Engineer: The target is a subunit of the SCF E3 ubiquitin ligase complex from Nematocida, possibly just one domain of it. What is the site like?

Analyst: It is mostly helical, with flanking loops, and mixes hydrophobic side chains with polar and charged ones. All the structures and outcomes here come from computation, not from experiment.

Engineer: The target sequence is: MSHKFCTVLSSDNVKYTLPKKYYIQSILLTDLIEEVEIPEEGISVLVESDVLNKIVEYMAEYKHTPVNINNIVLTEYDEVFLNIERTLLFKITAAANYLNMPVLLEVCCKYISTILQEKSTQEIRQYLEVEENINNEVSVEKEYKWME

The starting design, a 94-residue minibinder, is: SEKLKQQLRIFYRLLLHLVVFKISSGKLEEGEEEEEQVEEIMESFEDAVLKIVEDYIPDDEEEREELEEMVEDFFEENSTEDLLEEARERVRNQ

Co-folded model of the target and the binder:
């Protein structure tokens, strides 16, 4: 079945109505809209609105025609889009993985790898020790902030 | 936890891209030292994850040890040799 739009709710209850051109970039959303009955309020995702805003921005500007996802080349747009604060960069990367957006995920990972290329082992370790990368207890603090 | 497993997979993909870069740019010294260089980088990723687990699970030593074991098991199951082979395959297909 083909749907013209997919309604999504962020973890902080912001609603997005995504045309097919956008949501087809997410395998998760594409599969859900085709396989399950979607509530009137939309598909709830575990992504906060400030991150989801960036995801939707990428979906709207997406002009990649990837022939081989194993050989992604960063475009000038990708580099400008991802030249952001480290914490937000990792949140976008995690959201791309969660939403199963293979192009954005590879683009994010390649961009981060370019940051790591000239770092020593200790510098790599320090760069990766961002609180938002892993911890459920840190996630509890993030959820608390969103509930306020 | 499922979030930790997903983060480990993201870090592994980062590792893969970094190793692909180092092979294709000639920054890995070929031969017997190649695997040691990649292993050192893998250890930095594993250390970062273990430090994050240690810092953010302060109250339950048993749970912390289980998460640390999960991290160690992940990097044991995804060996340096396997990473190098996948990275070499990607370089060959460029």
């Amino acid at each position: 079945m083909s749907h013209k739009f997919c309604t999504v709710l962020s973890s902080d209850n912001v609603k997005y109505t995504l045309p097919k051109k956008y949501y087809i970039q997410s395998i998760l959303l594409t599969d859900l809209i085709e396989e399950v009955e979607i509530p009137e309020e939309g598909i709830s995702v575990l992504v906060e609105s400030d991150v989801l805003n960036k995801i939707v921005e990428y979906m709207a500007e997406y002009k990649h025609t990837p022939v081989n996802i194993n050989n992604i080349v960063l475009t000038e747009y990708d580099e400008v889009f991802l030249n952001i604060e480290r914490t937000l960069l990792f949140k976008i990367t995690a959201a791309a993985n969660y939403l199963n957006m293979p192009v954005l995920l590879e683009v994010c990972c390649k961009y981060i790898s370019t940051i790591l290329q000239e770092k020593s082992t200790q510098e790599i370790r320090q760069y990766l020790e961002v609180e938002e990368n892993i911890n459920n207890e840190v996630s509890v603090e993030k959820e608390y902030k969103w509930m306020e | 936890s499922e979030k930790l497993k997903q983060q480990l997979r993201i870090f592994y993909r980062l590792l893969l891209h970094l190793v692909v870069f180092k092979i294709s740019s000639g920054k890995l010294e070929e031969g017997e030292e190649e695997e040691e260089q990649v292993e050192e980088i893998m250890e930095s990723f594993e250390d970062a994850v273990l430090k994050i687990v240690e810092d953010y699970i302060p109250d339950d030593e048993e749970e912390r040890e289980e998460l640390e074991e999960m991290v160690e098991d992940f990097f044991e199951e995804n060996s340096t040799e396997d990473l190098l082979e996948e990275a070499r395959e990607r370089v060959r297909n460029q």

How do they meet?

Analyst: Mainly through the binder's first two helices. Helix 1 lies along target residues including T93, L105, C109, I112 and L116, while helix 2 covers the target's stretch from T121 to I134.

Engineer: With that design as the baseline, what does Q7N in binder helix 1 do?

Analyst: Predicted affinity falls. Q7 rests against the target's N133, whereas the shorter asparagine touches the target's W146 and hydrogen-bonds to its backbone. The pose shifts, and binder F11 and I52 also meet the target's tail, but these additions bring no net benefit.

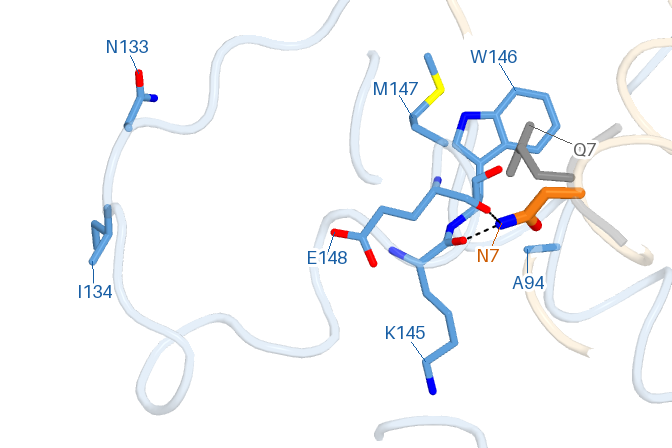
Q7N near target N133, W146 and M147, with the old side chain gray, the new one orange and target residues blue. The close-ups each come from a single predicted structure, whose polar contacts are dashed; the discussion ignores those that don't recur across predictions.

Engineer: And a hydrophobic residue there, Q7L?

Analyst: The modelled interaction gets weaker. Leucine gives up the target's N133 for M147. Like asparagine, it engages the end of the target chain, which may be an unhelpful partner for this position.

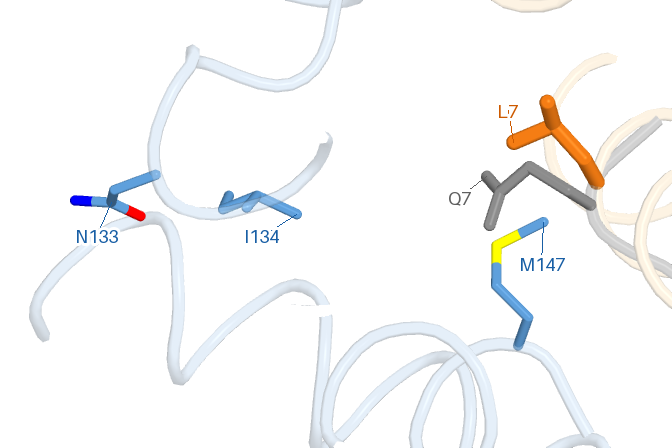
Q7L with target N133, I134 and M147.

Engineer: What about Q94M, the binder's last residue?

Analyst: Predicted affinity is about the same. Glutamine leans on N71 in a target loop, and methionine only grazes it, so that contact seems to contribute little.

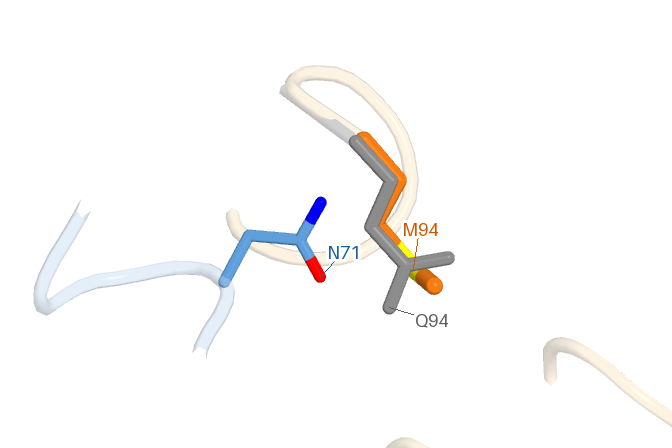
Q94M beside target N71.

Engineer: How does Q6E in helix 1 fare?

Analyst: It lowers predicted affinity. Q6 brushes the target's N97 and Y98, and glutamate brushes only N97. Elsewhere, binder S44 trades its packing against target T121 for a hydrogen bond to that residue's backbone. Replacing a neutral amide with a negative charge may be the cost, but such faint contacts don't settle it.

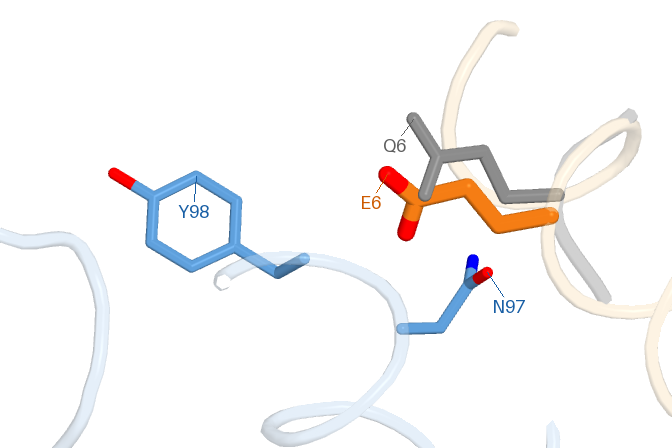
Q6E with target N97 and Y98.

Engineer: What happens with D47N, in helix 2?

Analyst: The modelled interaction weakens. D47 lies against the target's R125, which asparagine hardly reaches. There is no salt bridge to begin with, but a negative charge plausibly suits the neighbouring arginine. The pose also moves, separating binder I10 from target A94 and breaking the salt bridge between binder K27 and target E118.

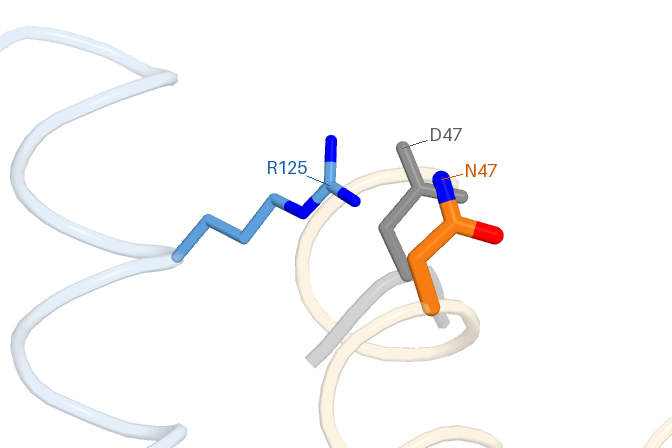
D47N beside target R125.

Engineer: Back in helix 1, what about R13Y?

Analyst: Predicted affinity drops. Arginine touches the target's L105 and forms a salt bridge with its E106. Tyrosine keeps L105 and adds target C109, but loses that bridge, and the binder's K27 bridge also goes as the pose shifts. This variant alone can't tell us whether charge or shape is responsible.

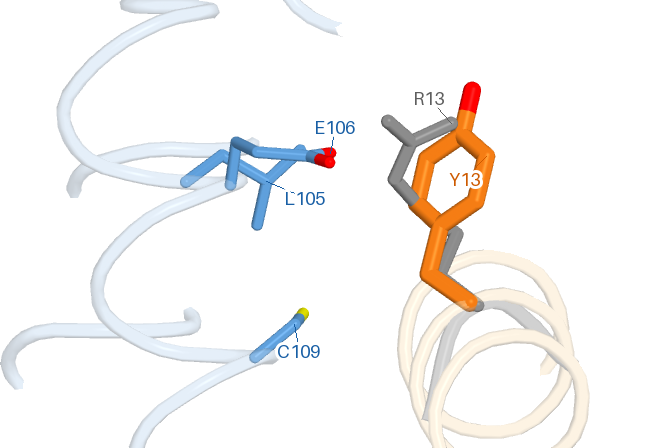
R13Y with target L105, E106 and C109.

Engineer: And Y56H, in the loop after helix 2?

Analyst: There is no real change in predicted affinity. Tyrosine skims the target's N135 and E137, and histidine skims N135 alone. Neither ring does much at this edge of the site.

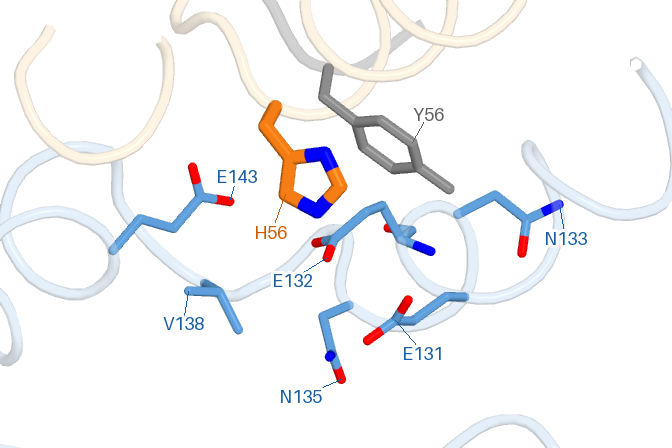
Y56H near target E131, N133 and N135.

Engineer: What does L14D do in helix 1?

Analyst: Predicted affinity falls sharply. Leucine nestles against the target's C109 and I112, while the aspartate variant cannot be placed on the target reliably. Burying a charge against nonpolar side chains means stripping away its water with little in return, which is the likely problem.

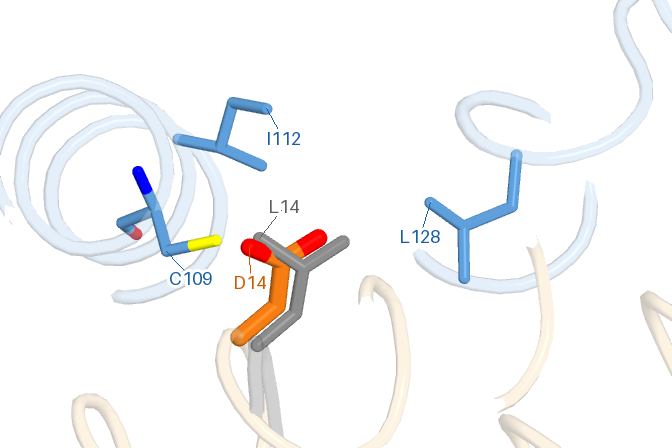
L14D with target C109, I112 and L128.

Engineer: Returning to position 7, how about Q7M?

Analyst: The modelled interaction holds about level. Methionine loses the target's N133 and finds no lasting partner. So that contact looks dispensable, and its loss alone probably doesn't explain the asparagine and leucine results.

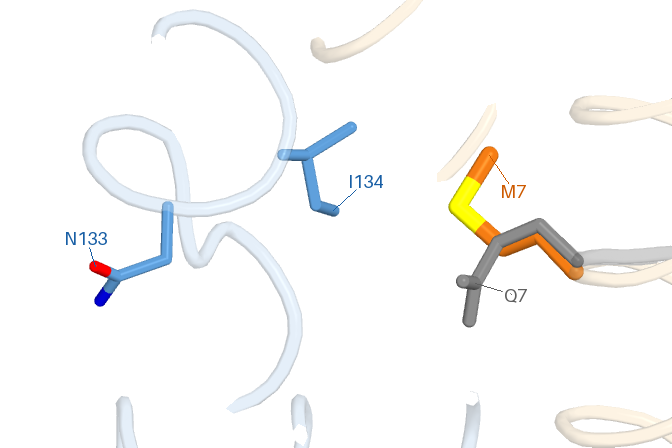
Q7M near target N133 and I134.

Engineer: What about F45K, in helix 2?

Analyst: The modelled interaction gets much weaker. Phenylalanine covers the target's I124 and L128. Lysine instead hydrogen-bonds to the backbone of L128 and touches target V130. The binder resettles: its Q37 and I41 reach target T121, but its K27, S44 and D47 lose their partners. The new hydrogen bonds seem a poor substitute for covering a hydrophobic patch.

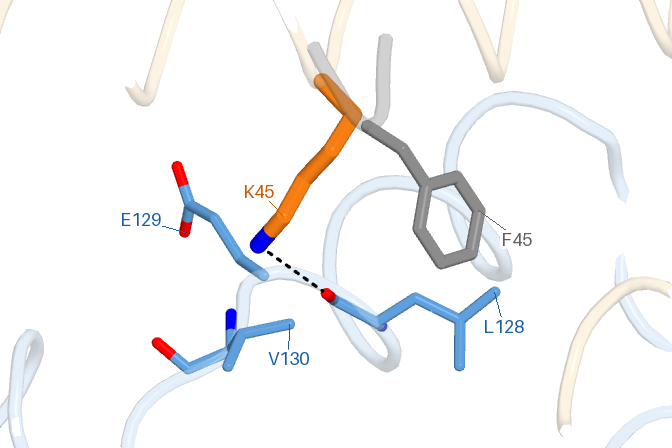
F45K with target L128, E129 and V130, the old binder laid onto the new pose.

Engineer: How does L18F in helix 1 turn out?

Analyst: Predicted affinity goes down. Phenylalanine keeps leucine's partners, target L116 and Q117, and adds I124. But the pose shifts, and despite some new contacts elsewhere, binder F11, S44 and D47 come away from target L128, T121 and R125. The ring may be too bulky to let the neighbouring residues stay seated.

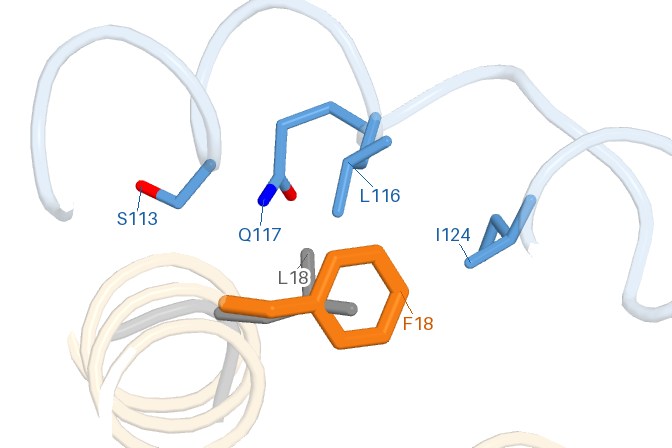
L18F with target L116, Q117 and I124.

Engineer: And S1I, at the start of the binder?

Analyst: It brings a large fall in predicted affinity. Neither serine nor isoleucine makes a persistent target contact, and the only other difference is binder S44 switching from packing to a backbone hydrogen bond with target T121. The contacts don't explain a loss this large.

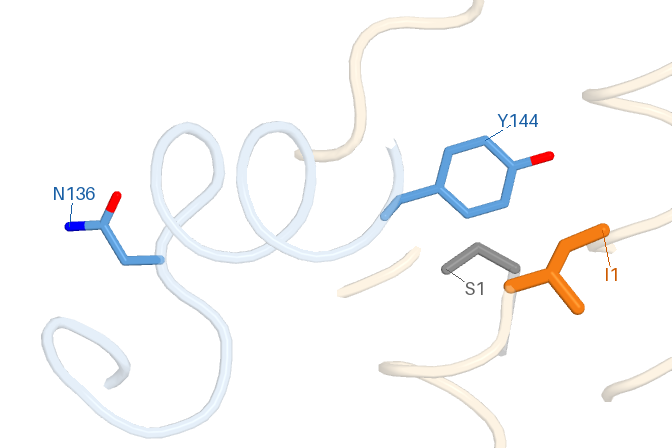
S1I with target N136 and Y144.

Engineer: What about N93Q, in helix 4?

Analyst: Predicted affinity stays much as it is. Asparagine has no regular partner, and the longer glutamine just brushes the target's N70 and N71. Binder I10 loses target A94, with no evident net cost.

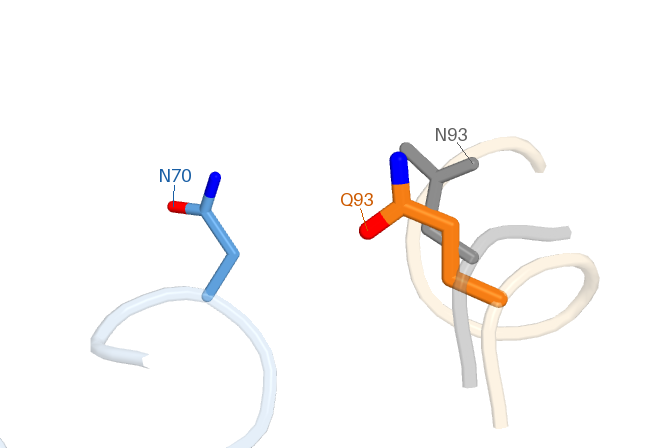
N93Q near target N70.

Engineer: What does a smaller residue do at 18, with L18V?

Analyst: The modelled interaction becomes far weaker. Valine keeps the target's L116 but touches S113 in place of Q117, and the pose moves. It is shorter than leucine and less comfortable in a helix. Taken with phenylalanine, this suggests the position needs leucine's particular reach and shape.

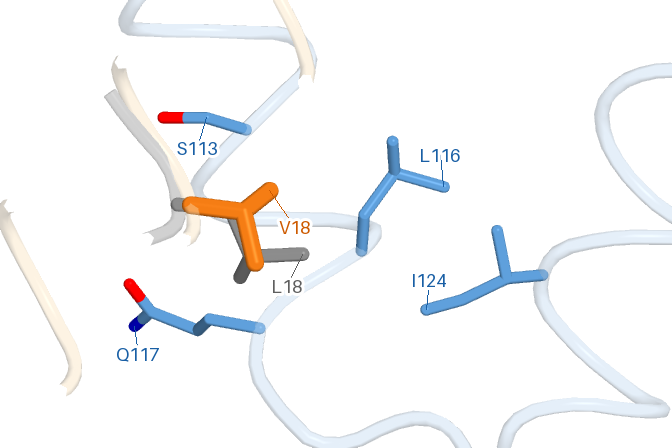
L18V with target S113, L116 and Q117.

Engineer: And a larger one at 14, L14W?

Analyst: Predicted affinity falls steeply. Tryptophan retains the target's C109 and I112 and extends to F90 and L128, but the pose shifts and the binder's K27 bridge is lost. The large ring probably overfills the space, so being hydrophobic is not enough.

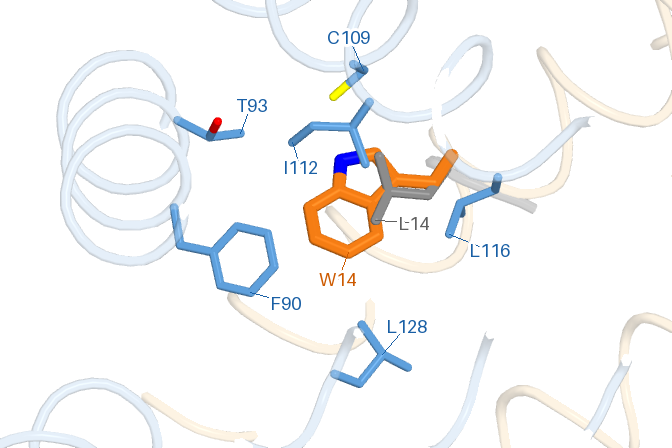
L14W with target F90, C109, I112 and L128.

Engineer: How does R13I compare with the baseline?

Analyst: Predicted affinity rises, and this variant becomes the baseline. Isoleucine gives up the salt bridge to target E106 and sits against L105 and C109. In the shifted pose, binder R9 hydrogen-bonds to target N97, while the K27 bridge goes. Tyrosine touches the same target residues and loses the same bridges, so neither bridge appears essential. The difference may be how well a compact aliphatic side chain fits.

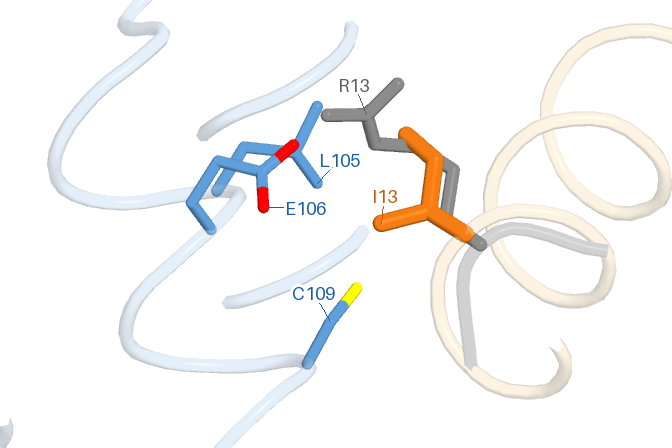
R13I with target L105, E106 and C109.

Engineer: With I13 in place, what does L14R do?

Analyst: The modelled interaction is much weaker. In this baseline, leucine contacts the target's C109, I112, S113 and L116. With arginine, no trustworthy pose emerges. Together with aspartate, that suggests this largely nonpolar pocket rejects either charge.

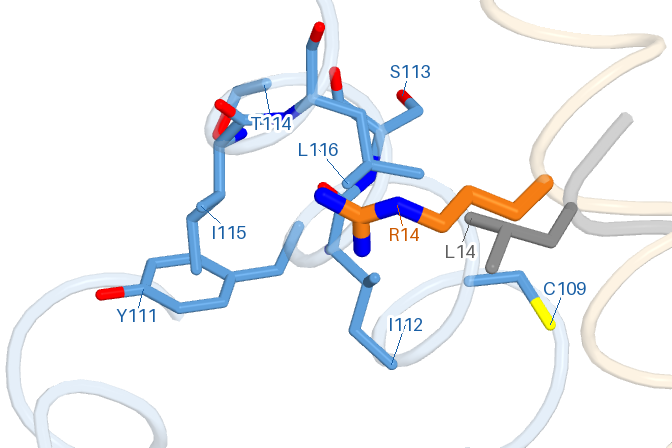
L14R with target C109, I112, S113 and L116, the variant laid onto the earlier design's pose.

Engineer: And L14I?

Analyst: The modelled interaction gets stronger, so this swap is kept too. Isoleucine holds the target's C109, I112 and S113 but lets go of L116. As the pose adjusts, binder F45 takes up L116, binder H17 lies against target E106, and binder Y56 meets target E131. Isoleucine has leucine's size but branches nearer the backbone, which may let the surrounding residues settle better.

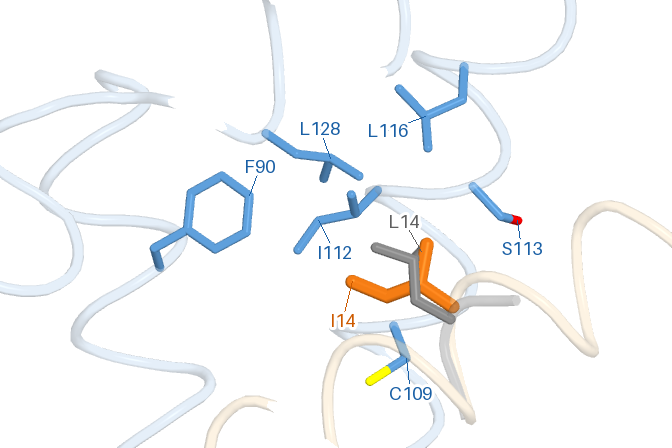
L14I with target C109, I112, S113 and L116.

Engineer: Which design comes out best overall?

Analyst: The one carrying R13I and L14I. Its predicted affinity is far above the starting design's, and its interface is modelled with confidence.

Its sequence is: SEKLKQQLRIFYIILLHLVVFKISSGKLEEGEEEEEQVEEIMESFEDAVLKIVEDYIPDDEEEREELEEMVEDFFEENSTEDLLEEARERVRNQ

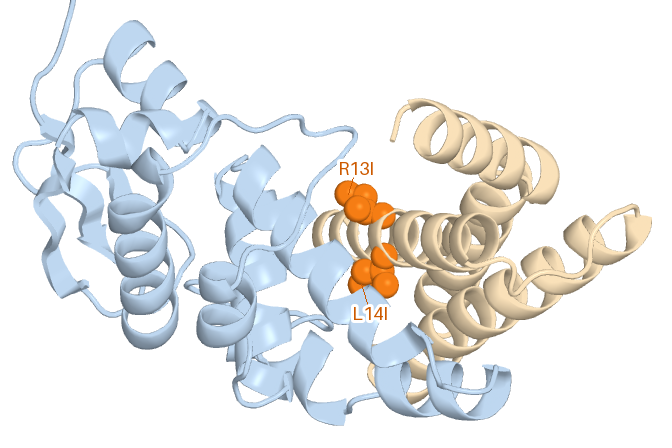
The final complex, with the target pale blue, the binder pale orange and the side chains changed by R13I and L14I as orange spheres.

Engineer: So what does this target want from a binder?

Analyst: The predictions favor a closely fitted hydrophobic core. On binder helix 1, that means isoleucine at 13 against target L105 and C109, isoleucine at 14 against C109, I112 and S113, and leucine at 18 against L116 and Q117. On helix 2, they favor keeping F45 over target L116, I124 and L128.

Around that core, they favor neutral Q6, which ends up hydrogen-bonded to target N97, and acidic D47 beside target R125. Binder I10, F11, H17 and R90 also contribute contacts, the last two with target E106, though no swap tests them. S1 is worth keeping, for unclear reasons. Binder positions 56, 93 and 94 tolerate the swaps tried, and 7 accepts methionine but not asparagine or leucine.

The predictions argue against charge at binder position 14, lysine at 45, aromatic rings at 13, 14 or 18, and shortening 18 to valine. In these models, a side chain that fits matters more than one that simply touches more of the target.